Mutating a nanobody against a clostridial YokE-like PH domain

The target was a YokE-like PH domain-containing protein from Clostridium, and the sequence used may be just one domain of it. The site lay along a helical stretch near its C-terminus, together with nearby strand and loop residues.

Target sequence: MSKFYNEAIKKLDYDERPLCYLKCSLLTFVCRRGYRPGILIATNKRVFFYELNLGFWHTESFLYEDISSIEEREGILRKSIVMNVNGEEVKICNIISGDVQRFMAIAKDNIKVGRV

The binder was a 125-residue nanobody (VHH), numbered here sequentially along the chain rather than by an antibody scheme.

Starting nanobody: QVQLVETGGGLVQTGGSLRLSCKASGRTESLLSMGWFRQAPGKERDFVAKIYTFVDYTTYADSVKGRFTISRDNASNMVYLLMNNLKPEDTAVYYCAALAFGSDGGFYESSIDYWGQGTQVTVSS

Structure prediction before any mutation:
């Protein structure tokens, strides 16, 4: 993971640290036309998604204070992660690389700590 | 299946320094983070510092920022707390703490999976 990951971390705030990542696809409730491939990063401030789009870079930000739950789910075909963000379901699937166990643990740690 | 043993506590003058050590043994690969809490007599056990086991990221309580430094040695499974410019209010029993992967909580007293036995630090006026 080099070129796209490096571009993704350039979008972080100056005092923000990447802690772990997943290469995966994202599905949000409001946009269910398909899974969007990208890099998902757990930082000291948020869960950050950098979408891989050939003509257009798109990012999404999920602050830990807005995430009410995060769970691993044994899906029909493969593992997935489901976050509940401000009452909306966000599904993380097609996890190609990255450490799911670390991602889950870091996210749970930061949700419980309460971000200021 | 993880054991934590602290060393390095003692008596020190105000303005002095101490270095606490915590040796982790057993299934240490299961640990997400390690760190320190402290408990003064009649007080709650308070967070001091933590460090992740797989990335160089540390967090400190506001009361110790700039004076205390947490570090780790992955090869030896050691975590250190260097305490500089010690004050009488730093007097407490210091506990090494570890949080495992899969824990259903953060680095809080109620969520910690493993505790050391504690080491006394006394800062004299």
């Amino acid at each position: 993971m080099s070129k796209f990951y490096n571009e993704a971390i350039k979008k972080l705030d100056y005092d923000e640290r990447p802690l772990c990542y997943l290469k995966c696809s994202l599905l949000t409730f409001v946009c269910r036309r398909g899974y969007r491939p990208g890099i998902l990063i757990a930082t000291n401030k948020r869960v950050f998604f950098y979408e891989l789009n050939l003509g257009f870079w798109h990012t999404e930000s999920f602050l830990y204070e807005d995430i009410s739950s995060i769970e691993e789910r044994e899906g029909i075909l493969r593992k997935s992660i489901v976050m509940n963000v401000n009452g909306e379901e966000v599904k993380i699937c097609n996890i190609i690389s990255g450490d799911v166990q670390r991602f889950m643990a870091i996210a749970k740690d930061n949700i419980k700590v309460g971000r200021v | 299946q993880v054991q934590l043993v602290e060393t390095g506590g003692g008596l020190v003058q105000t303005g002095g320094s101490l270095r606490l050590s915590c040796k982790a043994s057993g299934r240490t690969e299961s640990l997400l983070s390690m760190g320190w809490f402290r408990q003064a007599p009649g007080k709650e056990r308070d967070f001091v510092a933590k460090i992740y086991t797989f990335v160089d990221y540390t967090t400190y309580a506001d009361s110790v920022k700039g004076r205390f430094t947490i570090s780790r040695d992955n090869a030896s499974n050691m975590v250190y707390l260097l305490m500089n410019n010690l004050k009488p209010e730093d007097t407490a029993v210091y506990y090494c703490a570890a949080l495992a992967f899969g824990s259903d909580g953060g680095f809080y007293e109620s969520s910690i999976d493993y505790w050391g036995q504690g080491t006394q630090v006394t800062v004299s006026s």

All structures and binding outcomes here were computed, and none was measured. Each mutant was made from the best design so far, the incumbent, and compared with it. The first incumbent was the starting nanobody, which could not be placed reliably on the target.

The first mutant, with tryptophan in place of Tyr52 in CDR2, showed poorer predicted binding. The mutation traded a phenol for a larger indole. Neither version had a trustworthy placement, so there were no contacts to explain the drop, and tyrosine stayed.

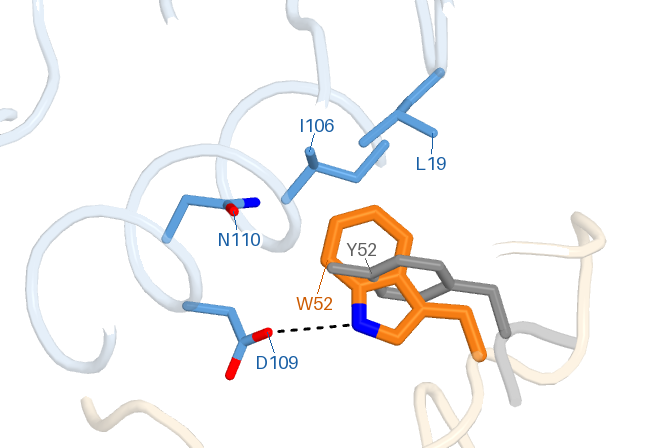
Tryptophan in place of Tyr52 near target Leu19, Ile106, Asp109 and Asn110, with the old side chain gray, the new one orange and target residues blue. In every panel, a dashed line is a polar contact in that particular model; the text counts only contacts that most of the models share.

With tryptophan in place of Phe101 in CDR3, modelled affinity fell below the incumbent's. Enlarging this aromatic side chain left the complex unresolved, so the structures offered no reason for the loss.

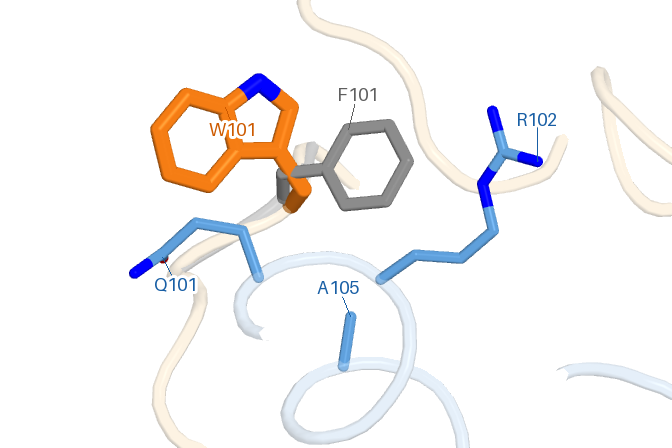
Tryptophan in place of Phe101, with target Gln101, Arg102 and Ala105.

Leucine in place of Phe54 in CDR2 seemed to hurt predicted binding. It kept the position greasy while removing the ring, but the nanobody still had no dependable docking position from which to read a cause.

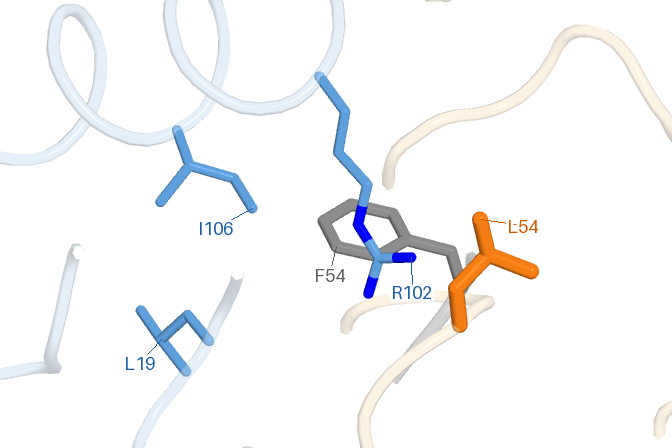
Leucine in place of Phe54, with target Leu19, Arg102 and Ile106.

The mutant with leucine in place of Phe101 showed far better predicted binding. The nanobody now settled into a credible position, with its Leu101 resting against the target's helical Gln101 (the shared number is a coincidence). Since tryptophan had gone the other way, my inference was that a smaller, nonaromatic side chain let CDR3 sit more comfortably against the helix. This mutant became the incumbent.

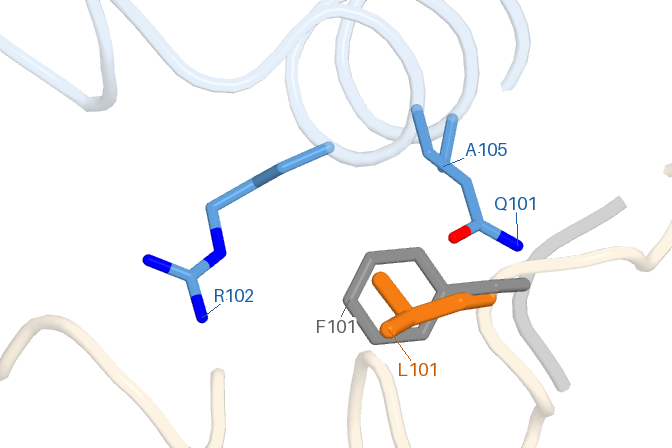
Leucine in place of Phe101, with target Gln101, Arg102 and Ala105.

With tryptophan in place of Tyr108 in CDR3, computed affinity stayed about level. The tyrosine had lain against target Lys112 and Val113 and hydrogen-bonded to their backbone. The tryptophan gave that up and leaned on Gly114 and Arg115, further along the target's tail. The new packing may have offset the loss, but with no net gain the incumbent stood.

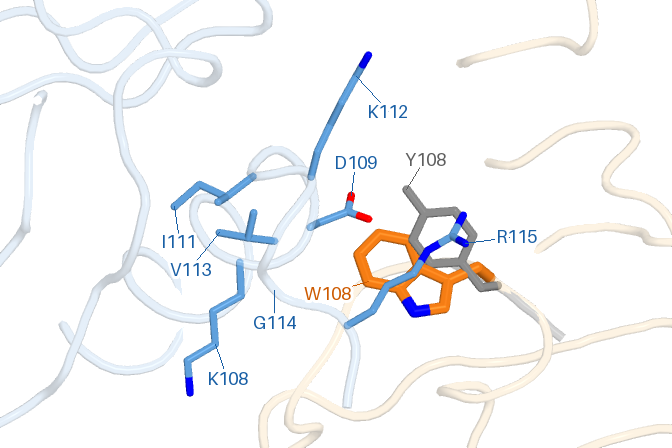
Tryptophan in place of Tyr108, with target residues including Lys112, Val113, Gly114 and Arg115.

Isoleucine in place of Phe54 looked harmful to modelled binding. The phenylalanine had covered both Arg102 and Ile106 on the target helix, whereas isoleucine reached only Arg102. Nearby, the binder's Tyr57 also lost its hydrogen bond to target Asn44. A short, branched side chain apparently could not span the same surface, and CDR2 may have shifted as a result. Phenylalanine stayed.

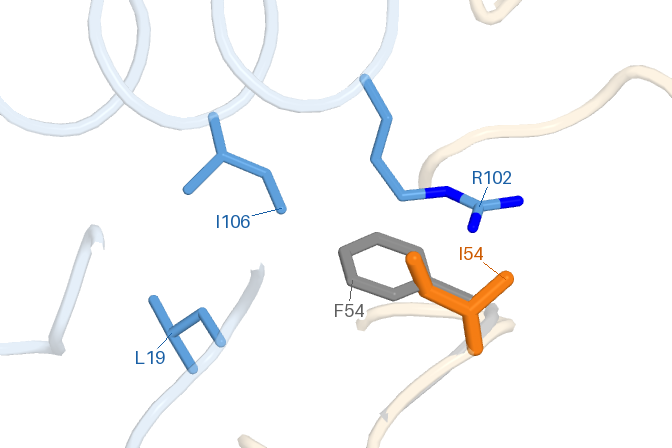
Isoleucine in place of Phe54, with target Leu19, Arg102 and Ile106.

The mutant carrying isoleucine in place of Tyr108 showed better predicted binding. It dropped the tyrosine's hydrogen bonds to the backbone of target Lys112 and Val113, and kept only packing against Lys112. That shorter contact list did not explain the gain. Possibly a compact hydrophobe fitted the end of the helix more easily than either aromatic. Ile108 joined Leu101 in the new incumbent.

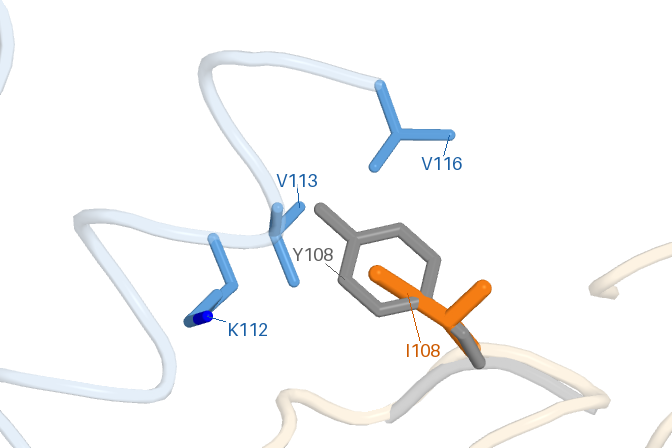
Isoleucine in place of Tyr108, with target Lys112, Val113 and Val116.

With tyrosine in place of Leu101, expected affinity dropped. Leucine had touched only target Gln101, while tyrosine kept that contact and also lay against Arg102 and hydrogen-bonded to it. The added contacts could not account for a loss. However, phenylalanine, tryptophan and tyrosine had now all fared worse than leucine, which suggested that an aromatic ring was awkward here even when it found a partner.

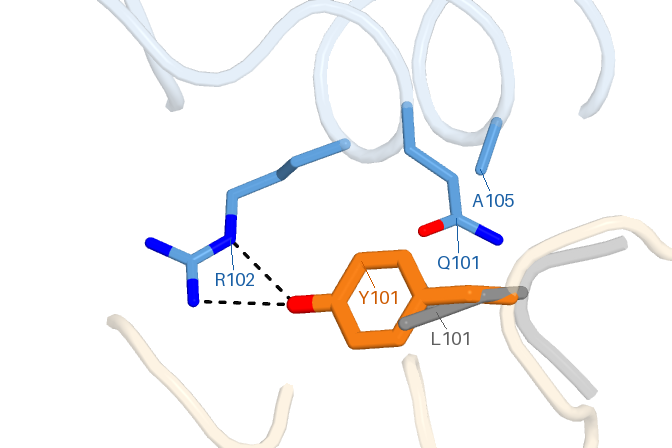
Tyrosine in place of Leu101, with target Gln101, Arg102 and Ala105.

Glutamate in place of Tyr52 seemed to hurt predicted binding badly. In the incumbent, the tyrosine lay against target Leu19 and hydrogen-bonded to Asp109 and Asn110, whereas the mutant could no longer be docked convincingly. Glutamate probably both removed the ring's packing and brought a negative charge up to Asp109. The earlier tryptophan result, though from an unresolved complex, was consistent with a need for tyrosine's particular shape and hydroxyl.

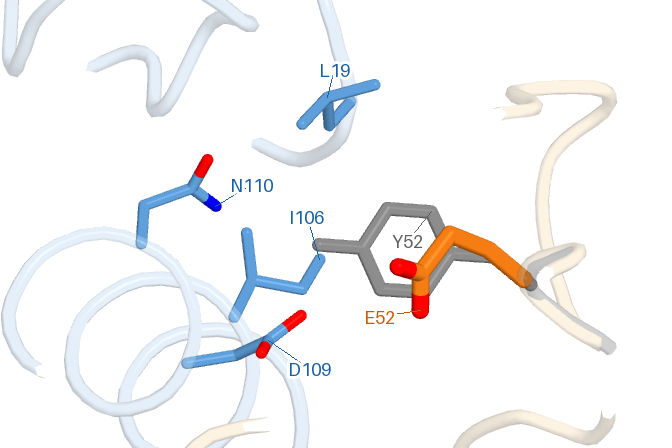
Glutamate in place of Tyr52, laid onto the earlier design's pose, with target Leu19, Ile106, Asp109 and Asn110.

The mutant with arginine in place of Lys50 in CDR2 showed essentially unchanged predicted binding. Lysine had formed a salt bridge with target Asp109, and arginine formed it too. Either positive group appeared to serve, so the incumbent kept its lysine.

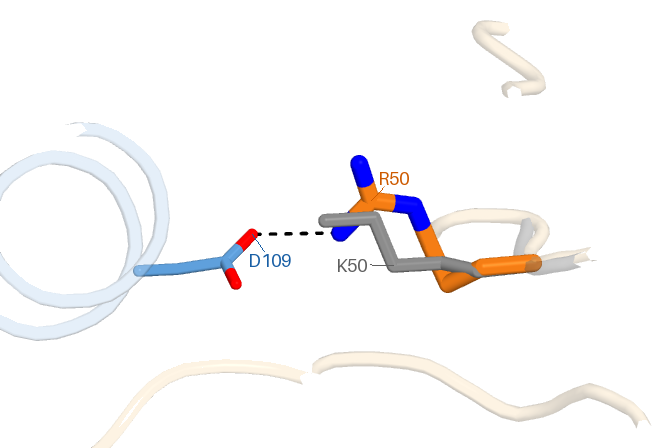
Arginine in place of Lys50, with target Asp109.

With leucine in place of Phe107 in CDR3, modelled affinity fell sharply. Phe107 had hydrogen-bonded to target Asp109 through its own backbone, and the mutant had no reliable placement. Leucine has the same backbone atoms, so that bond alone did not explain the result. The ring may have braced CDR3 in the shape that presented the backbone to Asp109. It was kept.

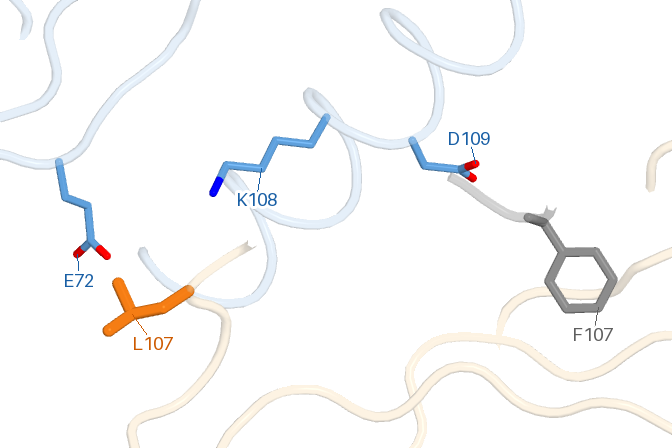
Leucine in place of Phe107, laid onto the earlier design's pose, with target Glu72, Lys108 and Asp109.

Leucine in place of Lys50 looked very damaging to computed binding. A neutral hydrocarbon could not make the salt bridge with target Asp109, and the modelled complex became uncertain. Taken with the tolerated arginine, this pointed to positive charge as what position 50 needed to supply.

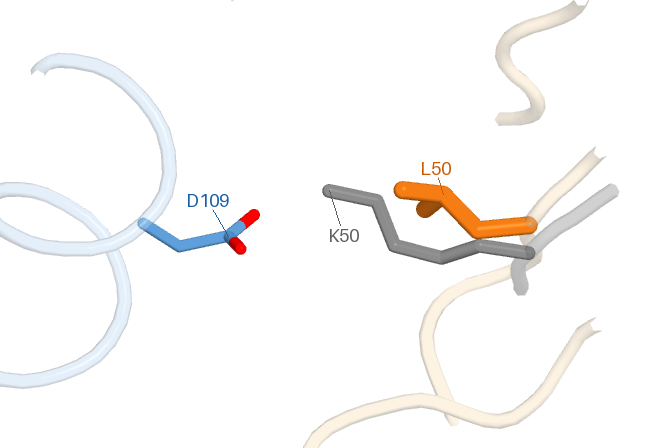
Leucine in place of Lys50, with target Asp109.

The mutant with aspartate in place of Gly105 in CDR3 showed poorer predicted binding. Glycine had only grazed target Lys112, while aspartate pressed against it, though with no salt bridge despite the opposite charges. The contacts left the loss unexplained. Perhaps the loop needed glycine's flexibility, or the carboxylate shed water without getting enough back. Glycine stayed.

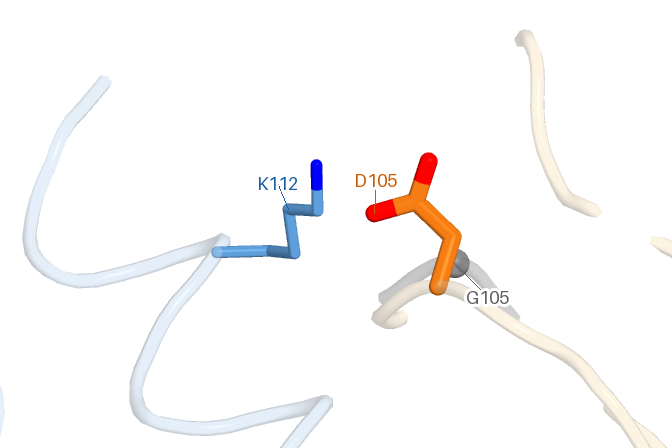
Aspartate in place of Gly105, with target Lys112.

With glutamine in place of Phe54, expected affinity held about steady. Like isoleucine before it, glutamine kept the contact with target Arg102 and lost Ile106. This time, though, the binder's Leu32 and Tyr52 picked up Ile106, and its Leu101 reached Arg102. Those neighbours plausibly compensated, so the ring was not indispensable. The incumbent remained as it was.

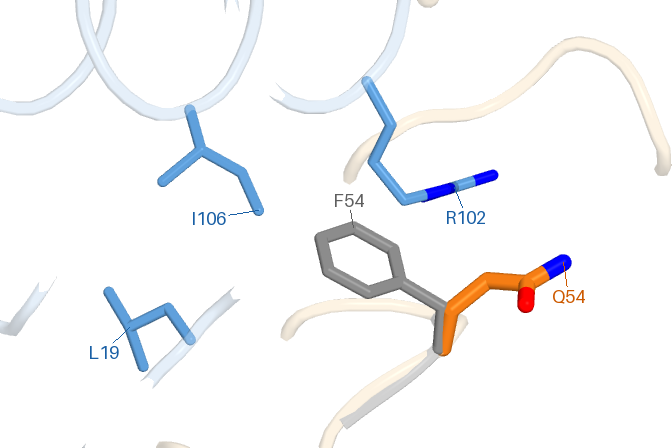
Glutamine in place of Phe54, with target Leu19, Arg102 and Ile106.

Alanine in place of Ser33 in CDR1 seemed to help predicted binding. Neither residue made a lasting contact with the target, so any effect was presumably indirect. Removing the hydroxyl might have settled CDR1 or the loops beside it, but the contacts could not show that. The mutation was carried forward.

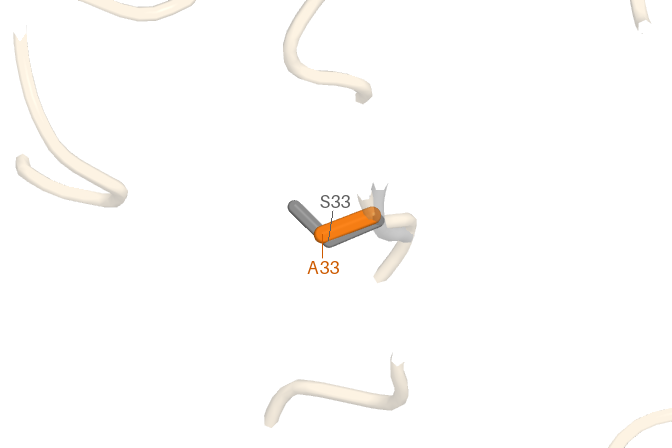
Alanine in place of Ser33, with no target residue close enough to be drawn.

That mutant was the best design overall, combining alanine in place of Ser33, leucine in place of Phe101 and isoleucine in place of Tyr108. Its predicted binding was far better than the starting nanobody's, although the modelled interface earned only moderate confidence.

Final nanobody: QVQLVETGGGLVQTGGSLRLSCKASGRTESLLAMGWFRQAPGKERDFVAKIYTFVDYTTYADSVKGRFTISRDNASNMVYLLMNNLKPEDTAVYYCAALALGSDGGFIESSIDYWGQGTQVTVSS

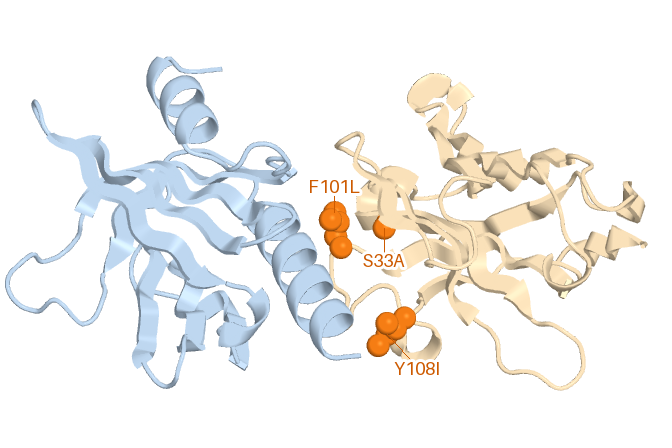
The whole final complex, with the target pale blue, the binder pale orange and the side chains that differ from the start as orange spheres.

What the predictions favored above all was a binder organized around target Asp109. That meant lysine or arginine at binder position 50 for the salt bridge, tyrosine at 52 to hydrogen-bond with Asp109 and Asn110 while covering Leu19, and phenylalanine at 107, whose backbone also bonded to Asp109.

Along the rest of the helix, they favored medium-sized aliphatic side chains: leucine at 101 against target Gln101, and isoleucine at 108, which in the final model lay against target Val113 and Val116. Position 54 worked with phenylalanine over target Arg102 and Ile106, or with glutamine when neighbours covered Ile106. Alanine was preferred to serine at 33. The final interface also included binder Leu32 against target Ala105, the Asp56 backbone bonded to target Arg17, Tyr57 against target Arg17, Leu19 and Asn44, and Asp104 paired with target Lys108, though none of those binder positions was mutated.

The predictions argued against leucine at 50 or 107, glutamate or tryptophan at 52, leucine or isoleucine at 54, aromatics at 101 and aspartate at 105. They also gave no reason to chase extra contacts for their own sake, since tyrosine at 101 added a hydrogen bond and fared worse, while isoleucine at 108 gave up hydrogen bonds and fared better.